# Reading an antibody interface on a Vibrionaceae ABM domain

The starting design is an antibody Fv set against a mostly helical face of an ABM domain-containing protein from Vibrionaceae. None of these binders has been made or assayed, so structures and binding outcomes alike are predictions.

Target: MLSVVAFITPKSEFYAECKQKAEGILTATRGEAGCLRFELYENKAKDQLILVENWVDQAALDEHYSQPYITPIFEFYKTALTQEPQIHKMINVEG

Starting design: VH: QVQLQESGPGLVKPSETLSLTCTVSGSSLSRYLMHWVRQPPGKGLEGLGVIGLLGSTAYNSALMSRVTISKDNSKSQVSLKMSSLTAADTAVYYCARIDTKTLKEVWGQGTTVTVSS VL: DIQMTQSPSSLSASLGDRVTISCSASQGIHGFVNWYQQKPDGTVKLLIYYATKLQSGVPSRFSGSGSGTDYTLTISSLQPEDIATYYCQQFLLAPYTFGGGTKLEIK

In silico complex, binder last:
Amino acid sequence: MLSVVAFITPKSEFYAECKQKAEGILTATRGEAGCLRFELYENKAKDQLILVENWVDQAALDEHYSQPYITPIFEFYKTALTQEPQIHKMINVEG
Amino acid sequence: QVQLQESGPGLVKPSETLSLTCTVSGSSLSRYLMHWVRQPPGKGLEGLGVIGLLGSTAYNSALMSRVTISKDNSKSQVSLKMSSLTAADTAVYYCARIDTKTLKEVWGQGTTVTVSS
Amino acid sequence: DIQMTQSPSSLSASLGDRVTISCSASQGIHGFVNWYQQKPDGTVKLLIYYATKLQSGVPSRFSGSGSGTDYTLTISSLQPEDIATYYCQQFLLAPYTFGGGTKLEIK
Repeated sequence: MLSVVAFITPKSEFYAECKQKAEGILTATRGEAGCLRFELYENKAKDQLILVENWVDQAALDEHYSQPYITPIFEFYKTALTQEPQIHKMINVEG
Repeated sequence: QVQLQESGPGLVKPSETLSLTCTVSGSSLSRYLMHWVRQPPGKGLEGLGVIGLLGSTAYNSALMSRVTISKDNSKSQVSLKMSSLTAADTAVYYCARIDTKTLKEVWGQGTTVTVSS
Repeated sequence: DIQMTQSPSSLSASLGDRVTISCSASQGIHGFVNWYQQKPDGTVKLLIYYATKLQSGVPSRFSGSGSGTDYTLTISSLQPEDIATYYCQQFLLAPYTFGGGTKLEIK
């Protein structure tokens, strides 16, 4: 299982549109066979979007990035974010 | 230049299995999503299903018990199998190649399949 | 599967007319819509992708618009070569589904 958290920091004038575009792919992404979790959050200040993801393996995540519905999102984000998305692959620290 | 050519039997009997092949020339399949679409006489386009770059599939829910899509990257071929044919499956069958990075598409010319006793 | 309802099913218009074709999805599709032209010989061509973007080589008289569940293809000034059947298609959720088509004829 692959665990991922992604931080997306839109420019203030593009926050609503960045959020709407991420919302637009939730159902399709959750329908991918290799997707175990895909949840969109925003922080309390509403200036950052956060995706919490679980995938069966790296191949499942690669298949996700190959979907045609991903292309318009990434093209928009190239100009709409203050920095590139911060994507972290994580290992569970059992408690 | 990229060309897609569908091939298979033109006439098949009811209850048999249809087997079609889409051969792609001028391009590999490994970086493209492939789509099978059909059109019954006098009717509209109907998507049958897709196969992704890494082999995942999604099928039309009305047909999913009868349809299988597979690909062979080494031969640049995509296959469609459809079981339990009826006269309602008579159609022109198209394959299409979708570039998921540019959203550009290339379609085959289509092949006519008639289901008749 | 997402249902795409297209209207009208057929349309007759004069050369130079502005033509509008509508497509409605059974759920919000966030602009993940293509428009296709099928010539009488059966040839299928992508015209508009992602609701509003014009495919290369497609005349500028074609345009797309819409949001949510409702999308529109417009031909600003009908030409003789535009005799065809037009289809919308959603590509948000596989399997990708088509509208029922609009057969366009010139009076």

HC and LC mark the antibody's heavy and light chains, each numbered sequentially; residues without either label belong to the target. CDR-H2 sits against Glu63 and its neighbors, while CDR-H3 follows the stretch from Tyr65 to Pro72. The light chain covers Gly24, Ile25, Ala28, Pro68, Tyr69 and Pro72, and hydrogen-bonds to Lys21.

## Round 1

What do HC p.Leu53Val and HC p.Ala58Lys do together?

Predicted binding is improved, and both are carried forward. HC Val53 rests against Ser66 as leucine did. HC Ala58 had no stable contact, but the long lysine reaches the Gly31 backbone with a hydrogen bond. LC Leu92 also gains Tyr69. The new bond may help, though neither mutation is tried alone.

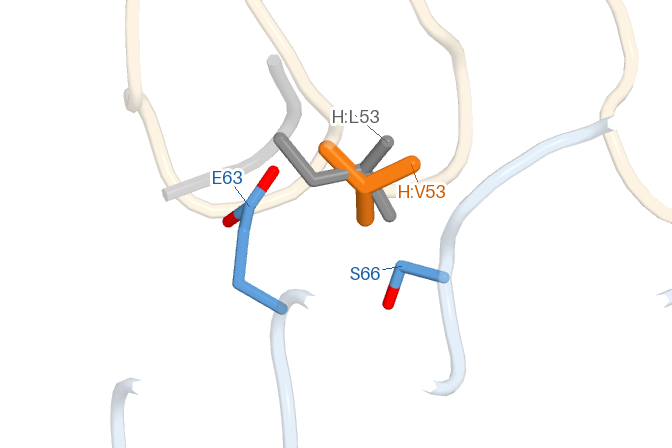
HC p.Leu53Val beside Glu63 and Ser66, with the old side chain gray, the new one orange and target residues blue. These views use one predicted model apiece and draw its polar contacts as dashes; the description keeps to bonds found in a majority of the models.

## Round 2

How does LC p.Leu93Ile compare with the running best?

Predicted binding is stronger, so the mutation stays. Leucine touched Ala28; isoleucine, branching closer to the backbone, meets Thr27 too and probably fits these small side chains better. HC Lys101 also regains a hydrogen bond to the Tyr65 backbone.

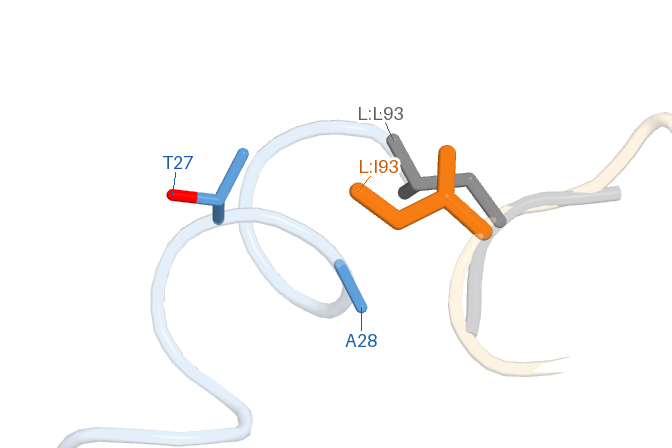
LC p.Leu93Ile with Thr27 and Ala28.

## Round 3

What follows from LC p.His30Asn with LC p.Tyr96Gln?

Predicted binding is greatly reduced. LC Asn30 keeps histidine's contact with Gly24 and adds a hydrogen bond to its backbone. LC Tyr96 grazed Gln67 and Pro68, whereas glutamine makes no lasting contact. Either mutation could be responsible, and the added bond does not rescue the pair.

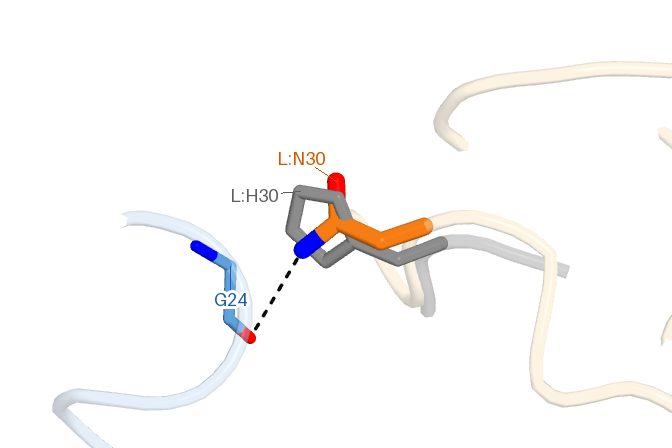
LC p.His30Asn next to Gly24.

## Round 4

What is the effect of LC p.Phe91Tyr?

Predicted binding is improved, giving a new running best. Both rings lie against Pro68, a typical aromatic–proline pairing. HC Ser56 gains a backbone hydrogen bond to Glu63, while HC Leu103 loses Pro72. The added hydroxyl shows no target partner, so the contacts do not clearly explain the gain.

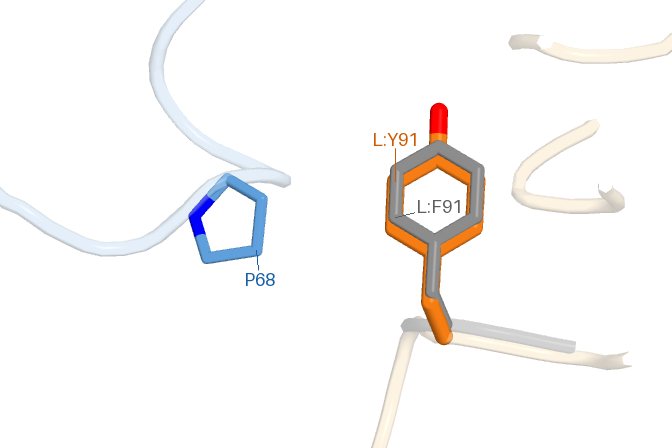
LC p.Phe91Tyr against Pro68.

## Round 5

How does the design fare with HC p.Leu33Pro and LC p.Leu92Glu?

Predicted binding is far weaker, and the complex cannot be modelled reliably. HC Leu33 skimmed Pro68, and LC Leu92 nestled against Ala28 and Tyr69. Proline could distort the heavy chain's backbone, or glutamate could bring charge into a nonpolar contact; the pair cannot distinguish these explanations.

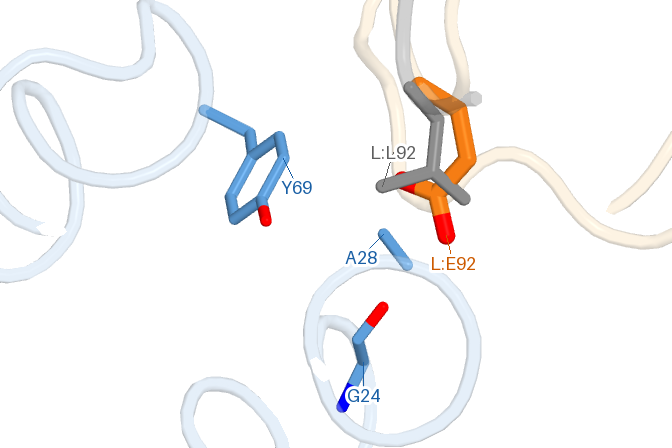
LC p.Leu92Glu, overlaid on the earlier design's pose, with Gly24, Ala28 and Tyr69.

## Round 6

What happens with LC p.Tyr50Phe?

Predicted binding is sharply reduced. The ring still meets Pro72, but without the hydroxyl the hydrogen bond to Lys21 disappears. HC Gly55 also loses its backbone bond to Glu63, although HC Leu103 gains Thr71. Tyrosine probably suits this site by providing both a ring and a polar tip.

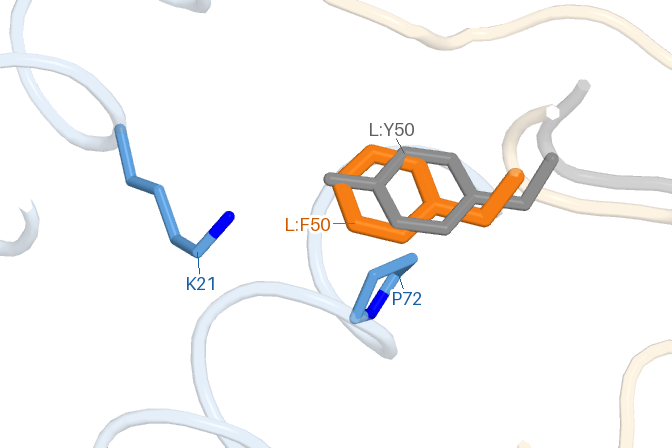
LC p.Tyr50Phe with Lys21 and Pro72.

## Round 7

What comes of pairing HC p.Val53Phe with LC p.Leu92Phe?

Predicted binding is much weaker, with no trustworthy placement of the antibody. HC Val53 touched Ser66 and bonded to Glu63 through its backbone, while LC Leu92 contacted Ala28 and Tyr69. The bulkier rings may crowd either site.

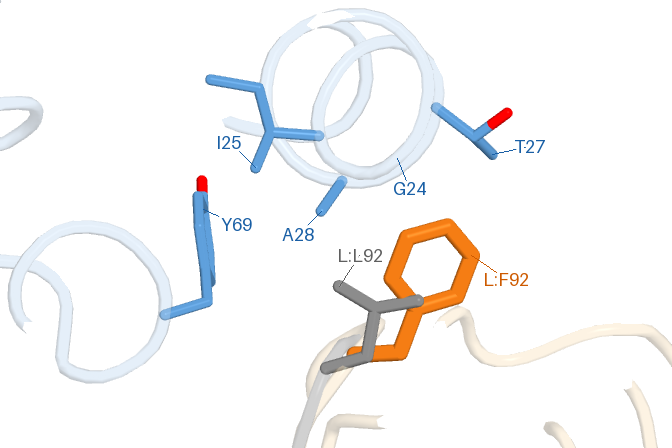
LC p.Leu92Phe amid Gly24, Ile25, Thr27, Ala28 and Tyr69.

## Round 8

How do HC p.Ser56Arg and LC p.His30Asn affect the design?

Predicted binding is greatly reduced. Serine sat against Glu63 with a backbone hydrogen bond; arginine only brushes Glu63 and Ala33, forming no salt bridge. HC Val53 and HC Gly55 lose their bonds to Glu63, and HC Lys58 its bond to Gly31. LC Asn30 again bonds to Gly24. Disruption of CDR-H2 is a plausible cause, but asparagine appears in round 3 too and may contribute.

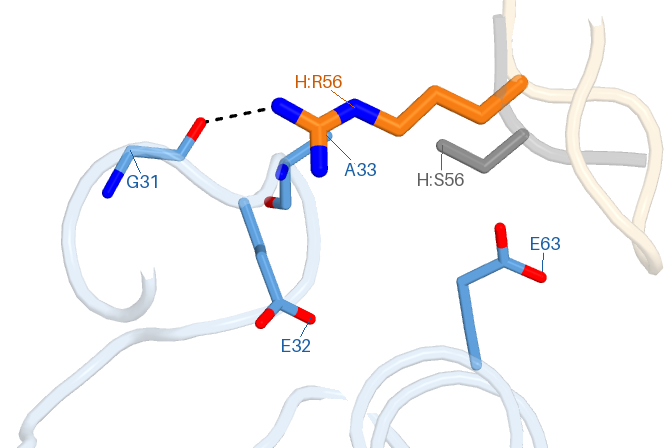
HC p.Ser56Arg near Gly31, Glu32, Ala33 and Glu63.

## Round 9

What does LC p.Leu92Phe do by itself?

Predicted binding is weaker. The ring keeps Ala28 but trades Tyr69 for Thr27. Despite gains elsewhere, HC Leu54 loses Ala59, HC Ser56 its Glu63 bond and LC Phe32 its hold on Pro72, suggesting that the bulk shifts the interface. The larger drop in round 7 implies an additional cost from HC Phe53.

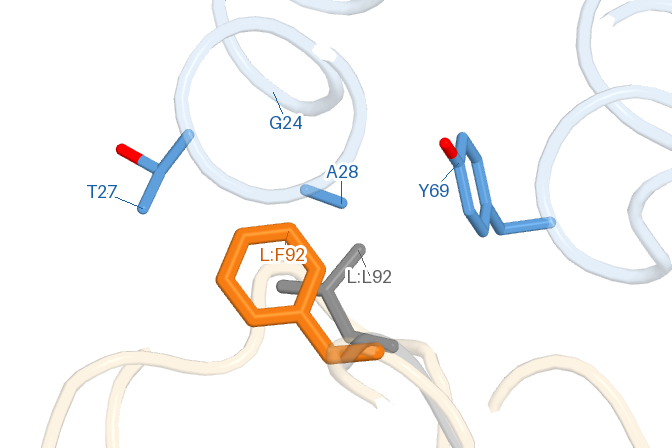
LC p.Leu92Phe with Gly24, Thr27, Ala28 and Tyr69.

## Round 10

What changes with HC p.Gly52Asn?

Predicted binding is far weaker. Glycine hardly met Glu63, whereas asparagine presses against it and forms a hydrogen bond. However, HC Val53, HC Gly55 and HC Ser56 all lose their backbone bonds to that glutamate. Having no side chain here probably leaves room for the loop to cradle Glu63.

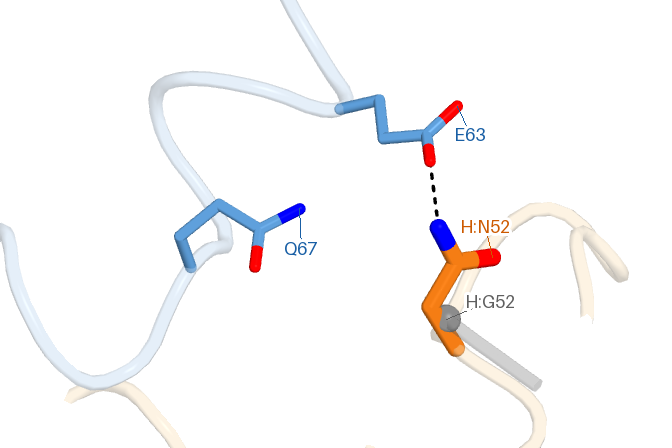
HC p.Gly52Asn beside Glu63 and Gln67.

## Round 11

Where do HC p.Leu54Asn and HC p.Gly55Leu leave the design?

Predicted binding is reduced. HC Asn54 keeps its Glu63 contacts and bonds to the Ala59 backbone, but gives up leucine's packing with Ala59 and Asp62. HC Leu55 lacks glycine's backbone bond to Glu63, and HC Ser56 loses its own. Lost packing, an altered turn or both could be responsible.

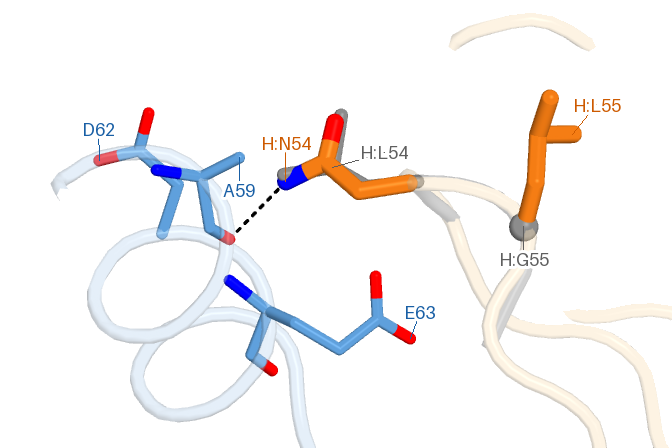
HC p.Leu54Asn and HC p.Gly55Leu with Ala59, Asp62 and Glu63.

## Round 12

What results from LC p.Tyr96Asn?

Predicted binding is much weaker. Tyrosine's light touch on Gln67 and Pro68 vanishes, as it did with glutamine, and HC Gly55 loses its Glu63 bond. So faint a contact hardly explains the drop; the ring may also support the neighboring loops.

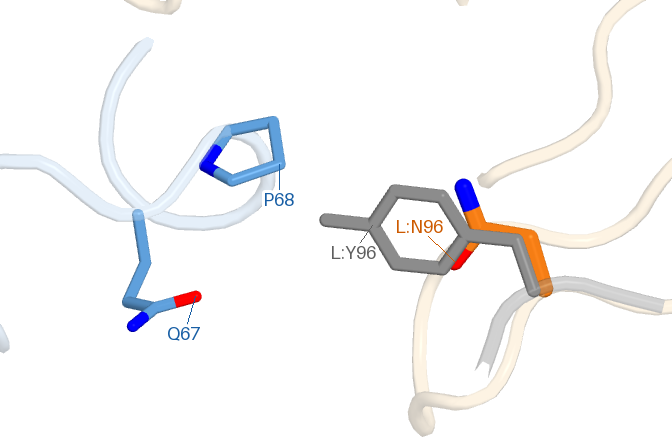
LC p.Tyr96Asn near Gln67 and Pro68.

## Round 13

How does LC p.Phe32Met fare?

Predicted binding is reduced. Phenylalanine spanned Ile25, Tyr69 and Pro72; methionine keeps Tyr69 and reaches Ile73 instead of the others. HC Leu103 and LC Tyr91 gain contacts, yet a flexible chain seems to fill this nonpolar patch less well than a broad ring.

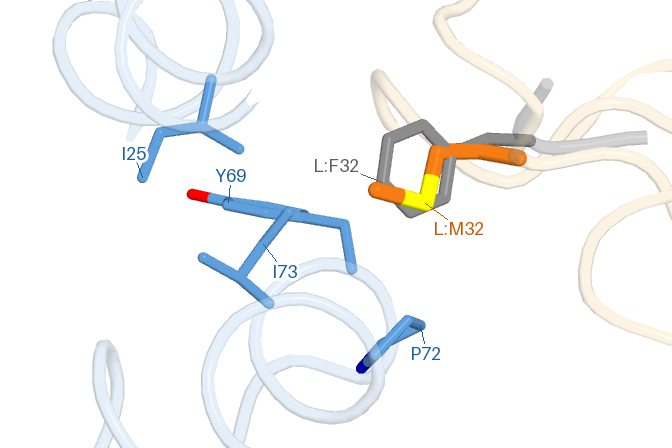
LC p.Phe32Met among Ile25, Tyr69, Pro72 and Ile73.

## Round 14

What do HC p.Leu29Ile and HC p.Leu103Met bring?

Predicted binding is stronger, and both join the running best. HC position 29 has no stable target contact before or after, and HC Met103 only grazes Pro68, where leucine sat firmly. HC Leu54 loses Ala59, and HC Thr100 its packing with Ser66. The contacts leave this gain unexplained, and neither mutation can be credited separately.

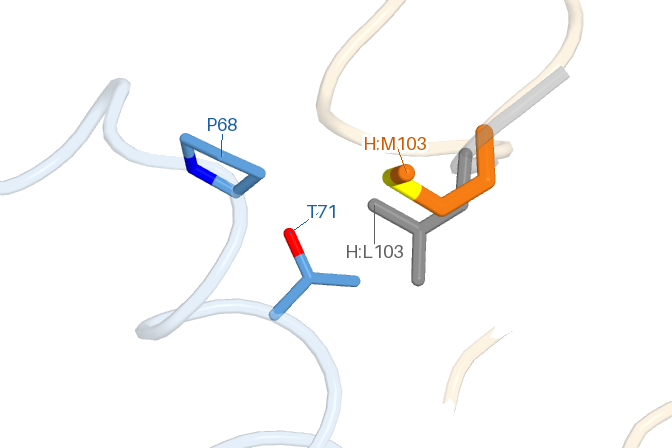
HC p.Leu103Met with Pro68 and Thr71.

## Round 15

What is the outcome of LC p.Phe32Leu with LC p.Tyr96Asn?

Predicted binding is greatly reduced, and the antibody's position becomes uncertain. Gone are the ring against Tyr69 and Pro72 and the ring near Gln67 and Pro68. LC Asn96 was already costly alone, so the leucine's share is unknown.

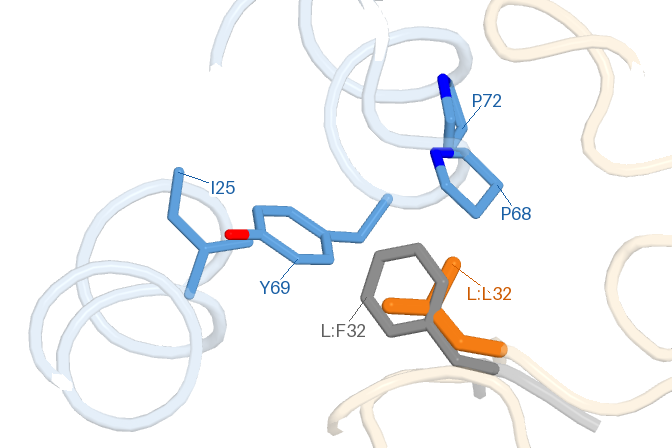
LC p.Phe32Leu, overlaid on the earlier design's pose, with Ile25, Pro68, Tyr69 and Pro72.

## What this target favors

The best design overall comes from round 14. It carries HC p.Leu29Ile, p.Leu53Val, p.Ala58Lys and p.Leu103Met, plus LC p.Phe91Tyr and p.Leu93Ile. Its predicted binding is far stronger than the starting design's, with a confidently modelled interface.

Final design: VH: QVQLQESGPGLVKPSETLSLTCTVSGSSISRYLMHWVRQPPGKGLEGLGVIGVLGSTKYNSALMSRVTISKDNSKSQVSLKMSSLTAADTAVYYCARIDTKTMKEVWGQGTTVTVSS VL: DIQMTQSPSSLSASLGDRVTISCSASQGIHGFVNWYQQKPDGTVKLLIYYATKLQSGVPSRFSGSGSGTDYTLTISSLQPEDIATYYCQQYLIAPYTFGGGTKLEIK

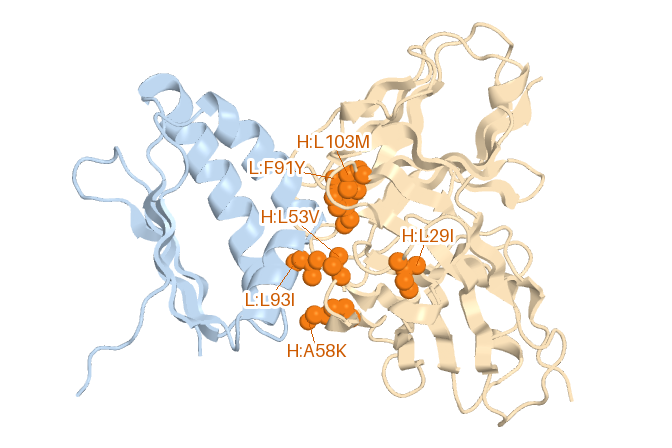
The final complex, with the target pale blue, the binder pale orange and side chains that differ from the start as orange spheres.

The predictions favor a compact CDR-H2 that holds Glu63 through the backbone of HC Val53, Leu54, Gly55 and Ser56, with glycine at HC position 52. HC Lys58 reaches the Gly31 backbone. HC Thr100 and HC Lys101, never varied, bond along the Tyr65–Thr71 stretch.

On the light chain, they favor aromatic rings around Pro68, Tyr69 and Pro72: LC Phe32, Tyr91, Tyr96 and Tyr50, whose hydroxyl meets Lys21. Branched nonpolar side chains, LC Leu92 and Ile93, suit Ala28, while LC His30 covers Gly24.

They disfavor added bulk around Glu63 or at LC position 92, loss of the LC Tyr50 hydroxyl, and nonaromatic replacements at LC positions 32 and 96. A new hydrogen bond is not expected to help if it displaces those the loop backbone already makes.